# Interface mutations in a minibinder against a GNAT family N-acetyltransferase

The binder covered a largely helical surface of a GNAT family N-acetyltransferase, where exposed hydrophobic side chains lay among aspartates and glutamates. It was a minibinder of 69 residues arranged in three helices.

Target sequence: MTIRRATIADIPTLMDLLQQVLYVHHVARPDLFQEKGVKYTEDELAALIADDNRPIFVYEDDNGKVLAHMFTIVEDVSAPKVPQKTLFIDDLCVDEAARGQKIGEKLYQFALKYAKEIGCYNLTLNVWSANKSAVRFYERQGMTPQETRMEQIID

Starting binder sequence: SSERYRQFVRELMRLSRKIRNARNVEEAKKYSAQFVRTHRQMDPRLARLLALAFYERYGDEMFLELARQ

Co-folded model of the target and the binder:
């Protein structure tokens, strides 16, 4: 197995995995997420692939099949906060057929290592509270809440 | 915004699944070539980049030919 930067040739796989993520969000909150849609156009994906401040990583098995992706953003925190670097995980998706192989854990550990290499203070992400399995996964990795977005639905 | 664009996106998603679920390299190349041709209808610059990337991945001269179109 190999974790590597995404390339242009990975765009079809990234599009398919992003649809899987959208579907997970739709199941958790159908009032907020459409069942189908486009988060990133192919042009936007090509731009992200070329952007070293927004690295996209893929998990590739020994047969060259991409089984997961991880979209990240390198954030420079500015005043009045303490000047620090954060690695933000924008999206982490393991192909449904490949779940149960600890691929998510391997990607998370890779993110920790990469964050250290580039001098980050912390590693952060947003997880939807209704996605209880994702919340439990990140808690098992050692993450704790930094902030909470509160919601009240208007009658 | 148009039905034509929505049909384009649906076709790309169908091809993306076919590429991902390809049973062998020849099937993967077949659908990758269709993915390039579909993109060429809407974005010839991106279609060229995709063709060159698939050439690098698969080594098949078909993709260089697609890049020239």
């Amino acid at each position: 197995m190999t974790i590597r930067r995404a390339t242009i040739a990975d765009i079809p796989t990234l599009m398919d995995l992003l649809q899987q993520v959208l579907y997970v969000h739709h199941v958790a909150r159908p009032d907020l997420f459409q069942e189908k849609g486009v988060k990133y156009t192919e042009d936007e994906l090509a731009a992200l692939i070329a952007d070293d401040n927004r690295p996209i990583f893929v998990y590739e098995d020994d047969n060259g099949k991409v089984l997961a992706h991880m979209f990240t953003i390198v954030e420079d925190v500015s005043a009045p906060k303490v000047p620090q670097k954060t690695l933000f995980i924008d999206d982490l998706c393991v192909d449904e057929a490949a779940r149960g192989q600890k691929i998510g854990e391997k990607l998370y550990q890779f993110a920790l290592k990469y964050a250290k290499e580039i001098g980050c203070y912390n590693l952060t992400l947003n997880v939807w509270s209704a996605n209880k399995s994702a919340v439990r996964f990140y808690e098992r990795q050692g993450m704790t809440p930094q902030e909470t977005r509160m919601e009240q639905i208007i009658d | 915004s148009s039905e034509r664009y929505r049909q384009f996106v649906r076709e790309l998603m169908r091809l993306s699944r076919k590429i991902r679920n390809a049973r062998n390299v020849e099937e993967a190349k077949k659908y990758s070539a269709q993915f390039v041709r579909t993109h060429r209808q809407m974005d010839p610059r991106l279609a060229r980049l995709l063709a060159l990337a698939f050439y690098e991945r698969y080594g098949d001269e078909m993709f260089l030919e697609l890049a020239r179109q």

All structures and effects described here were computed, and none was confirmed by experiment. Each mutant of the binder was made from, and compared with, the running best.

## The hydrophobic patch and its acidic borders

F54->W was predicted to be very harmful. Binder F54, on helix 3, had rested against target A9 and P12. The mutant could not be placed reliably on the target, so its contacts were unknown, but the larger indole may not have fitted there.

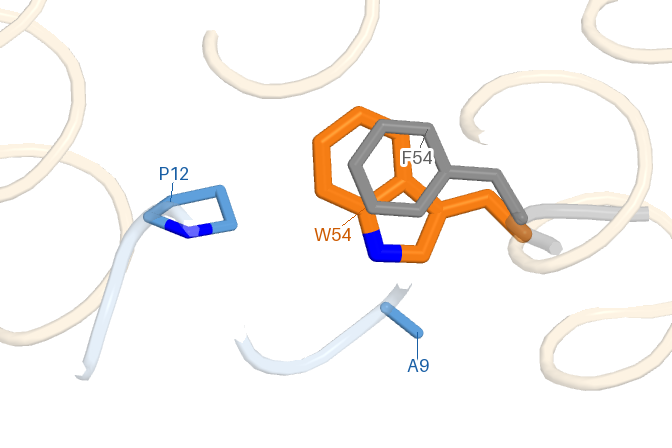
F54->W beside target A9 and P12, with the old side chain in gray, the new one in orange and target residues in blue. Dashes in these pictures mark polar contacts in a single prediction; some don't hold up in repeat predictions, and the text doesn't count them.

With V9->R, predicted affinity rose sharply. The valine on helix 1 had touched target V38, whereas arginine formed a salt bridge with target E42, suggesting that a long, positive side chain suited this acidic border. Binder H39 also gained a hydrogen bond to that glutamate, amid other shifts in contacts. This mutant became the running best.

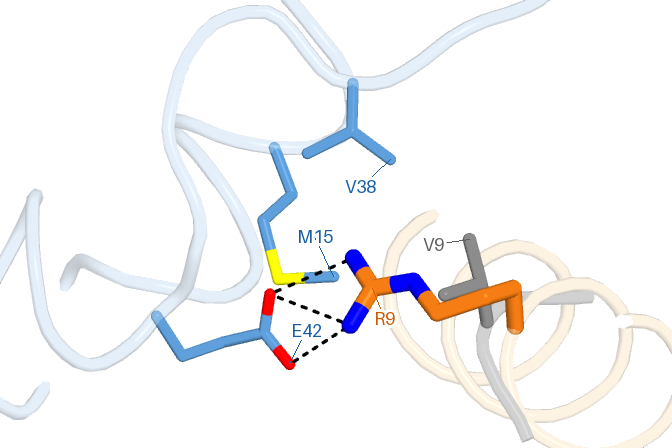
V9->R with target M15, V38 and E42.

Together, F35->Y and A53->G improved predicted binding. Tyrosine on helix 2 kept the phenylalanine's contact with target P12, gave up target M15 and hydrogen-bonded to target E42. Glycine only grazed target I8 and A9, against which alanine had packed. The new hydroxyl offered a plausible explanation, although neither mutation was tested alone. Both were carried forward.

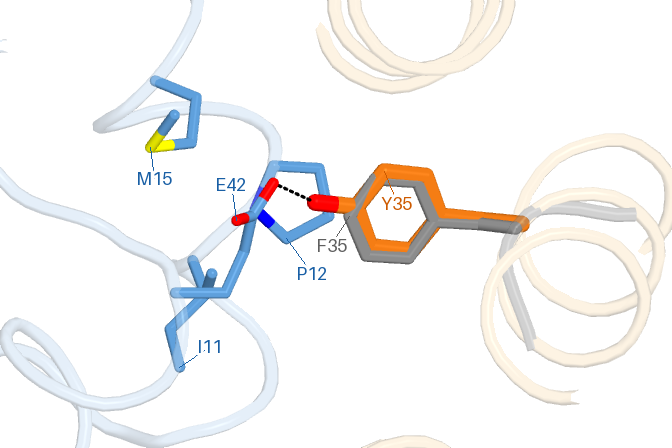
F35->Y among target I11, P12, M15 and E42.

The S16->L mutant ranked lower than the running best and was set aside. Serine had hydrogen-bonded to the backbone of target P12. Leucine touched target P12, M15 and D16 but could not make that bond, and binder M13, R17 and R20 each lost a packing contact. The added bulk probably disturbed the seating of helix 1.

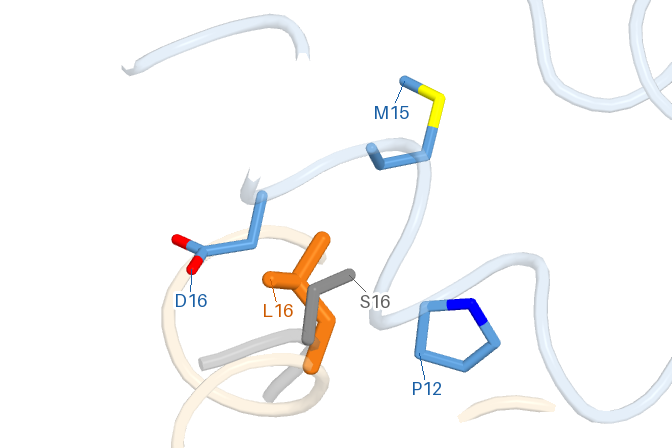
S16->L next to target P12, M15 and D16.

The pair L12->S and R20->H was predicted to be helpful. Serine hydrogen-bonded to target E42, which leucine had scarcely reached. Histidine gave up arginine's salt bridges to target D16 and D95, but packed against both, hydrogen-bonded to the latter and removed a close approach of like charges at target K65. Either change could have improved the polar fit, and both entered the running best.

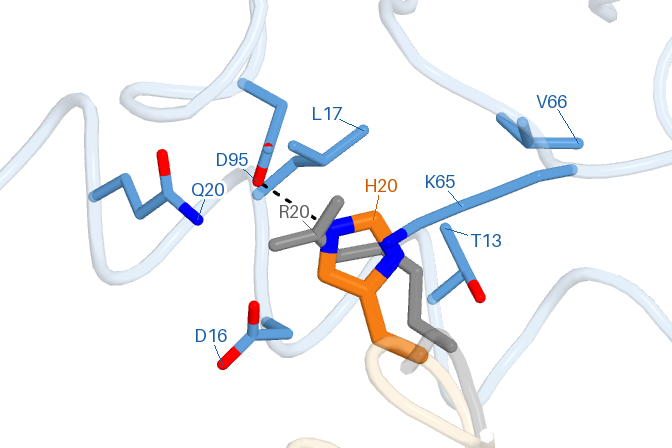
R20->H with surrounding target residues, including T13, D16, K65 and D95.

## Around target V38, E42 and D43

Combining R9->F with D43->Y reduced predicted binding, and neither was kept. Phenylalanine lay against target G37 and V38 but forfeited the salt bridge to target E42. Replacing binder D43 removed a negative charge near the target's own D43, though the tyrosine found no stable partner. The lost salt bridge seemed the likelier cost.

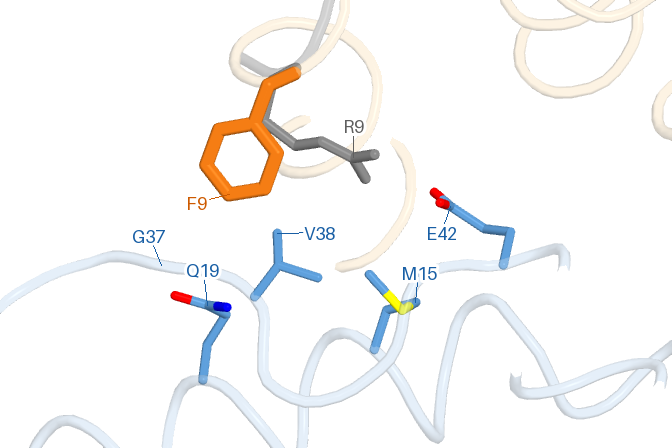
R9->F near target G37, V38 and E42.

H39->K scored below the running best, so histidine stayed. Lysine preserved the packing against target E42 and added a salt bridge to it. However, binder S12 lost its hydrogen bond to that glutamate, and binder R9 lost contact with target V38. A further charged partner may have upset an already well-occupied site.

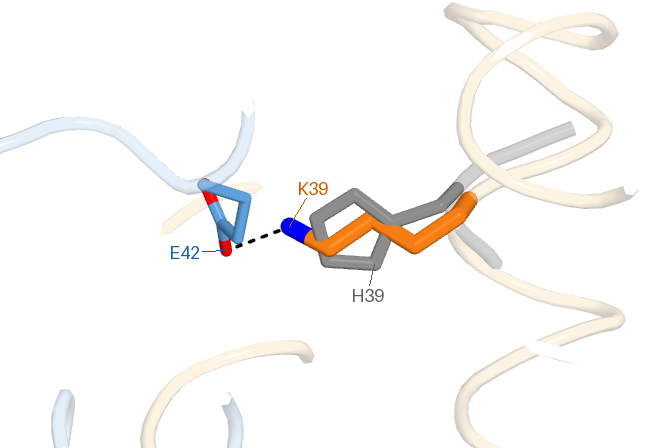
H39->K beside target E42.

L50->F left predicted binding essentially unchanged and was not adopted. Leucine had touched target I11, and the ring extended to target I8 and E42 as well. Binder Y35 meanwhile lost its hydrogen bond to target E42, which perhaps offset the broader packing.

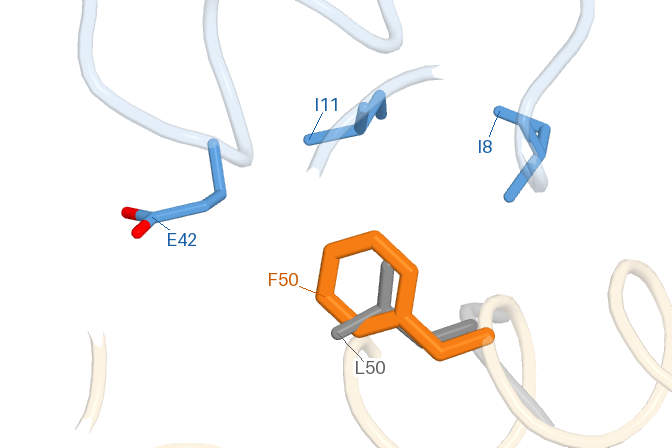
L50->F with target I8, I11 and E42.

When R9->H was paired with L46->N, predicted affinity fell. Histidine still touched target V38, and asparagine still touched target D43, but arginine's salt bridge and leucine's packing with target E42 both disappeared. Either loss could have accounted for the decline, and the pair was discarded.

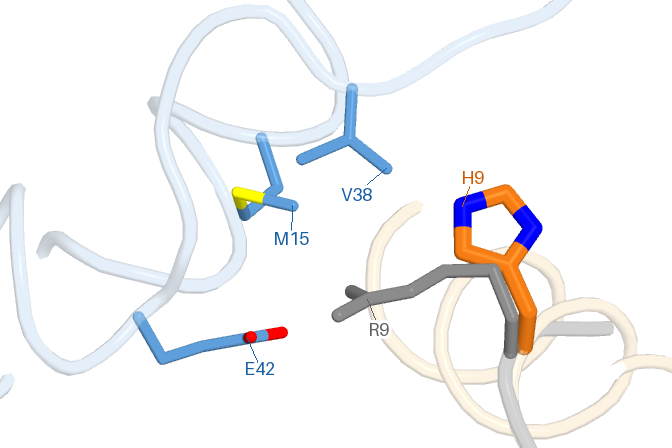
R9->H alongside target M15, V38 and E42.

## The target's first helix and neighboring surfaces

The mutant carrying S16->E and R57->N ranked far lower and was dropped. Binder S16 had sat against target P12, while binder R57 had made a salt bridge with target D10 and a hydrogen bond with target T7. No dependable arrangement of the complex emerged. A larger, negative side chain near target D16 was one possible cause, and removal of the arginine another.

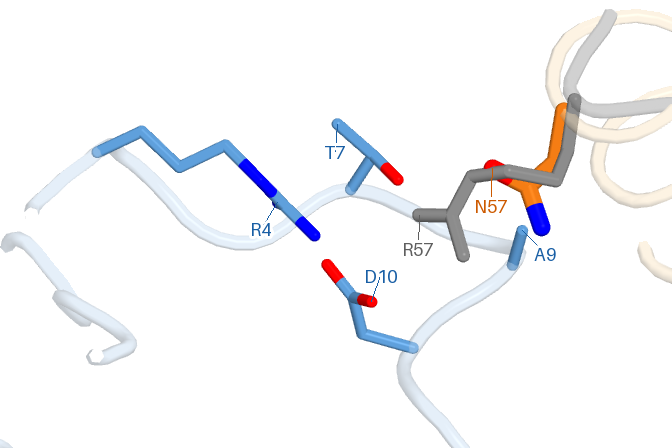
R57->N, overlaid on the earlier design's pose, with target R4, T7, A9 and D10.

L46->K with L50->M was predicted to be harmful, and both leucines were retained. Lysine touched target D43 without forming a salt bridge and lost target E42. Methionine exchanged target I11 for E42, while binder L49 parted from target I8. Helix 3 thus appeared to surrender hydrophobic packing without gaining a charge pair.

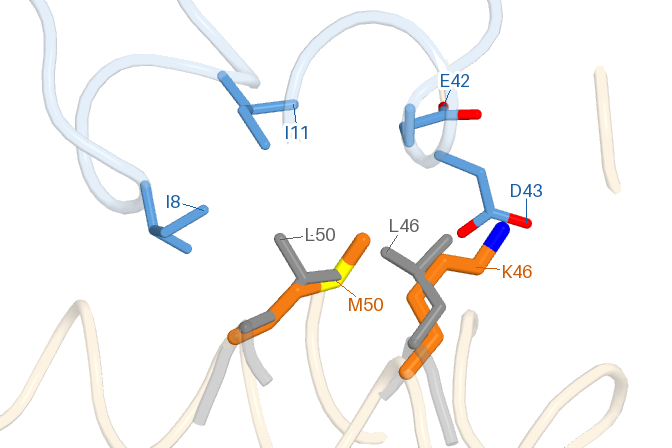
L46->K and L50->M facing target I8, I11, E42 and D43.

M13->F scored about level with the running best. Phenylalanine reproduced methionine's contacts with target M15 and Q19 and also reached target V38. The site apparently had room for a ring but gained little from it, so methionine remained.

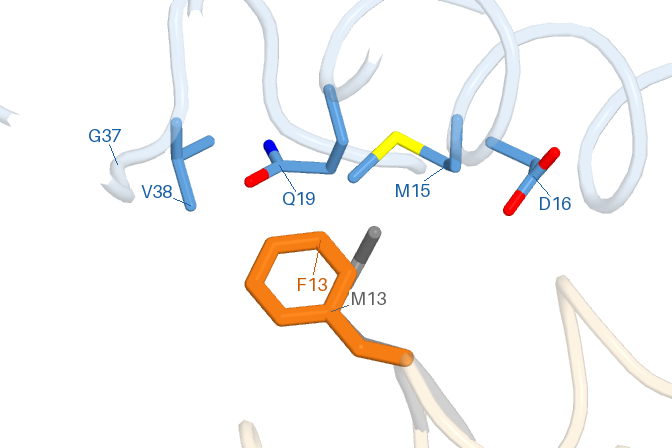
M13->F with nearby target residues, including M15, Q19 and V38.

R37->K and G53->A were jointly predicted to be harmless, though without benefit, and were not carried forward. Neither arginine nor lysine at binder position 37 held a steady target contact. Alanine restored packing against target I8 and A9, while binder L49 lost target I8, suggesting that the methyl group mattered little overall.

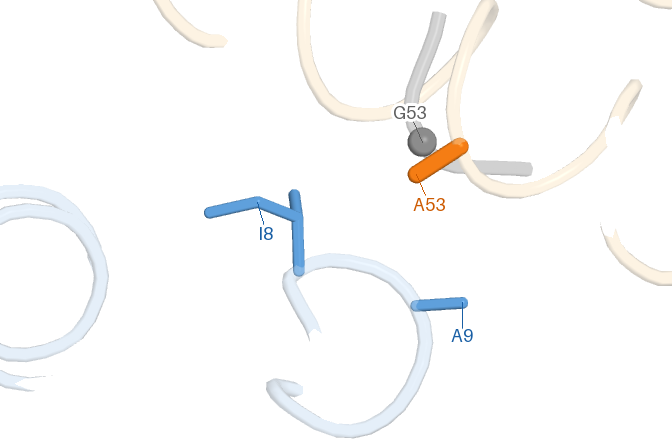
G53->A beside target I8 and A9.

With H20->D and G53->M, predicted affinity fell steeply, and the running best stood. The mutant had no reliable placement from which to read contacts. Aspartate would have put a negative charge where histidine met target D16 and D95, and methionine might have crowded target I8 and A9, which glycine had only brushed. These possibilities could not be separated.

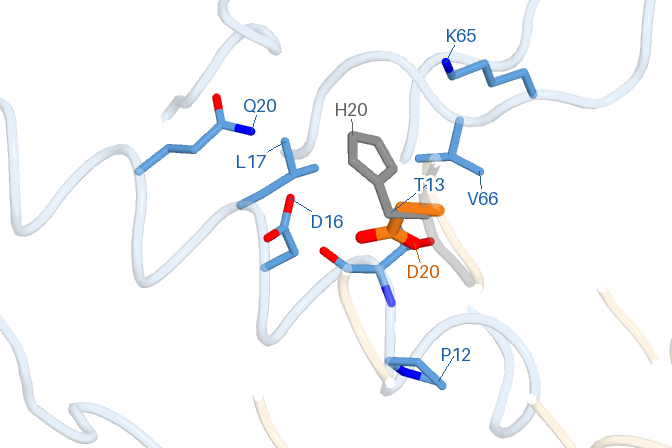
H20->D, superimposed on the earlier design's pose, with target residues including T13, D16, L17 and K65.

## The acidic rim at target D10, D43 and D16

R57->V made little difference to predicted binding and was not kept. Valine maintained contact with target A9 but lost the salt bridge to target D10 and the hydrogen bond to target T7. Relief of repulsion from target R4 may have compensated. This tolerance also pointed toward S16->E as the problem in the earlier pair, although asparagine at binder position 57 was never tested alone.

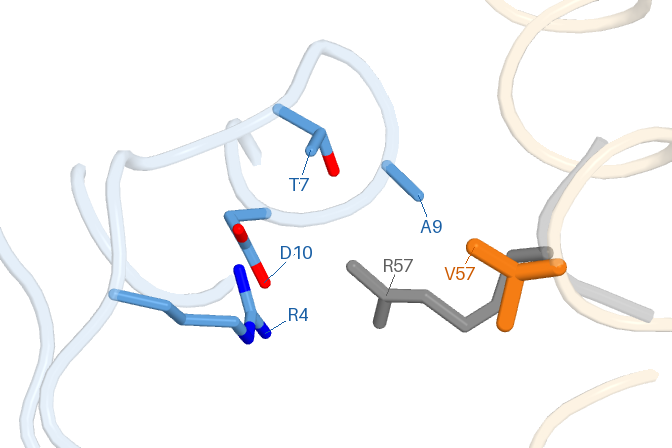
R57->V among target R4, T7, A9 and D10.

L46->I combined with G53->A ranked about even with the running best and did not replace it. Isoleucine kept leucine's contact with target E42 but not with target D43, and alanine again packed against target I8 and A9. Set beside the asparagine and lysine mutants, this was consistent with a hydrophobic preference at binder position 46, though each carried a second mutation.

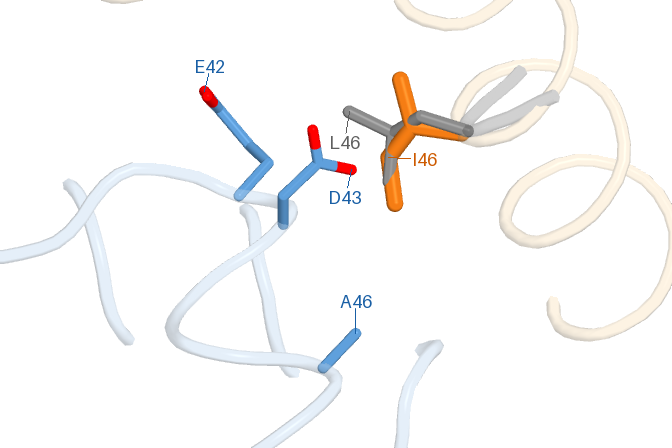
L46->I next to target E42, D43 and A46.

After R17->A and H39->N, predicted affinity was about the same, and neither was adopted. Alanine lost arginine's salt bridge to target D16, and asparagine only skimmed target E42, against which histidine had packed. Binder H20 gained hydrogen bonds to target D16 and the backbone of target V66, possibly making up the difference.

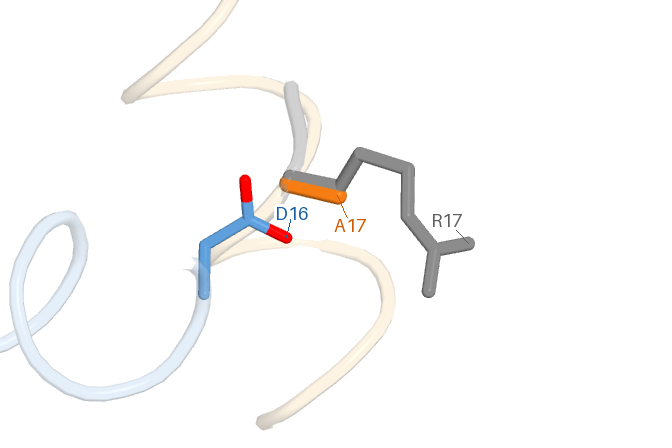
R17->A beside target D16.

## The whole interface

The best design overall carried V9->R, L12->S, R20->H, F35->Y and A53->G. It ranked far higher than the starting design, and its interface was predicted with confidence.

Final binder sequence: SSERYRQFRRESMRLSRKIHNARNVEEAKKYSAQYVRTHRQMDPRLARLLALGFYERYGDEMFLELARQ

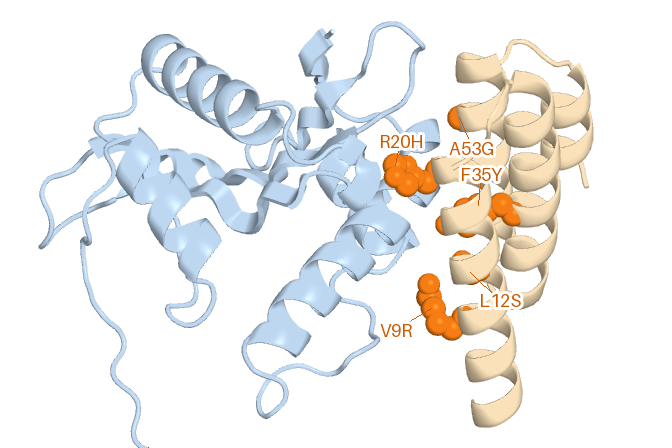
The final complex, with the target in pale blue, the binder in pale orange and side chains that differ from the start as orange spheres.

The predictions favored a binder that covered target I8, A9, I11, P12 and M15 with hydrophobic side chains, here M13, I19, L49, L50 and F54, while offering polar partners to the surrounding acids. Arginine at binder position 9, paired with target E42, had the clearest individual support. Hydroxyl groups at binder positions 12 and 35, directed at the same glutamate, and histidine at position 20, facing target D95, were favored only as parts of double mutants.

Elsewhere on the binder, the predictions favored a small residue at 16, glycine or alanine at 53, and probably an aliphatic residue at 46. The rim salt bridges of binder R17 and R57 appeared dispensable. The changes to avoid were tryptophan at 54, leucine at 16 and lysine at 39, along with, on the less certain evidence of paired mutations, loss of arginine at 9, acids at 16 or 20, and bulk at 53.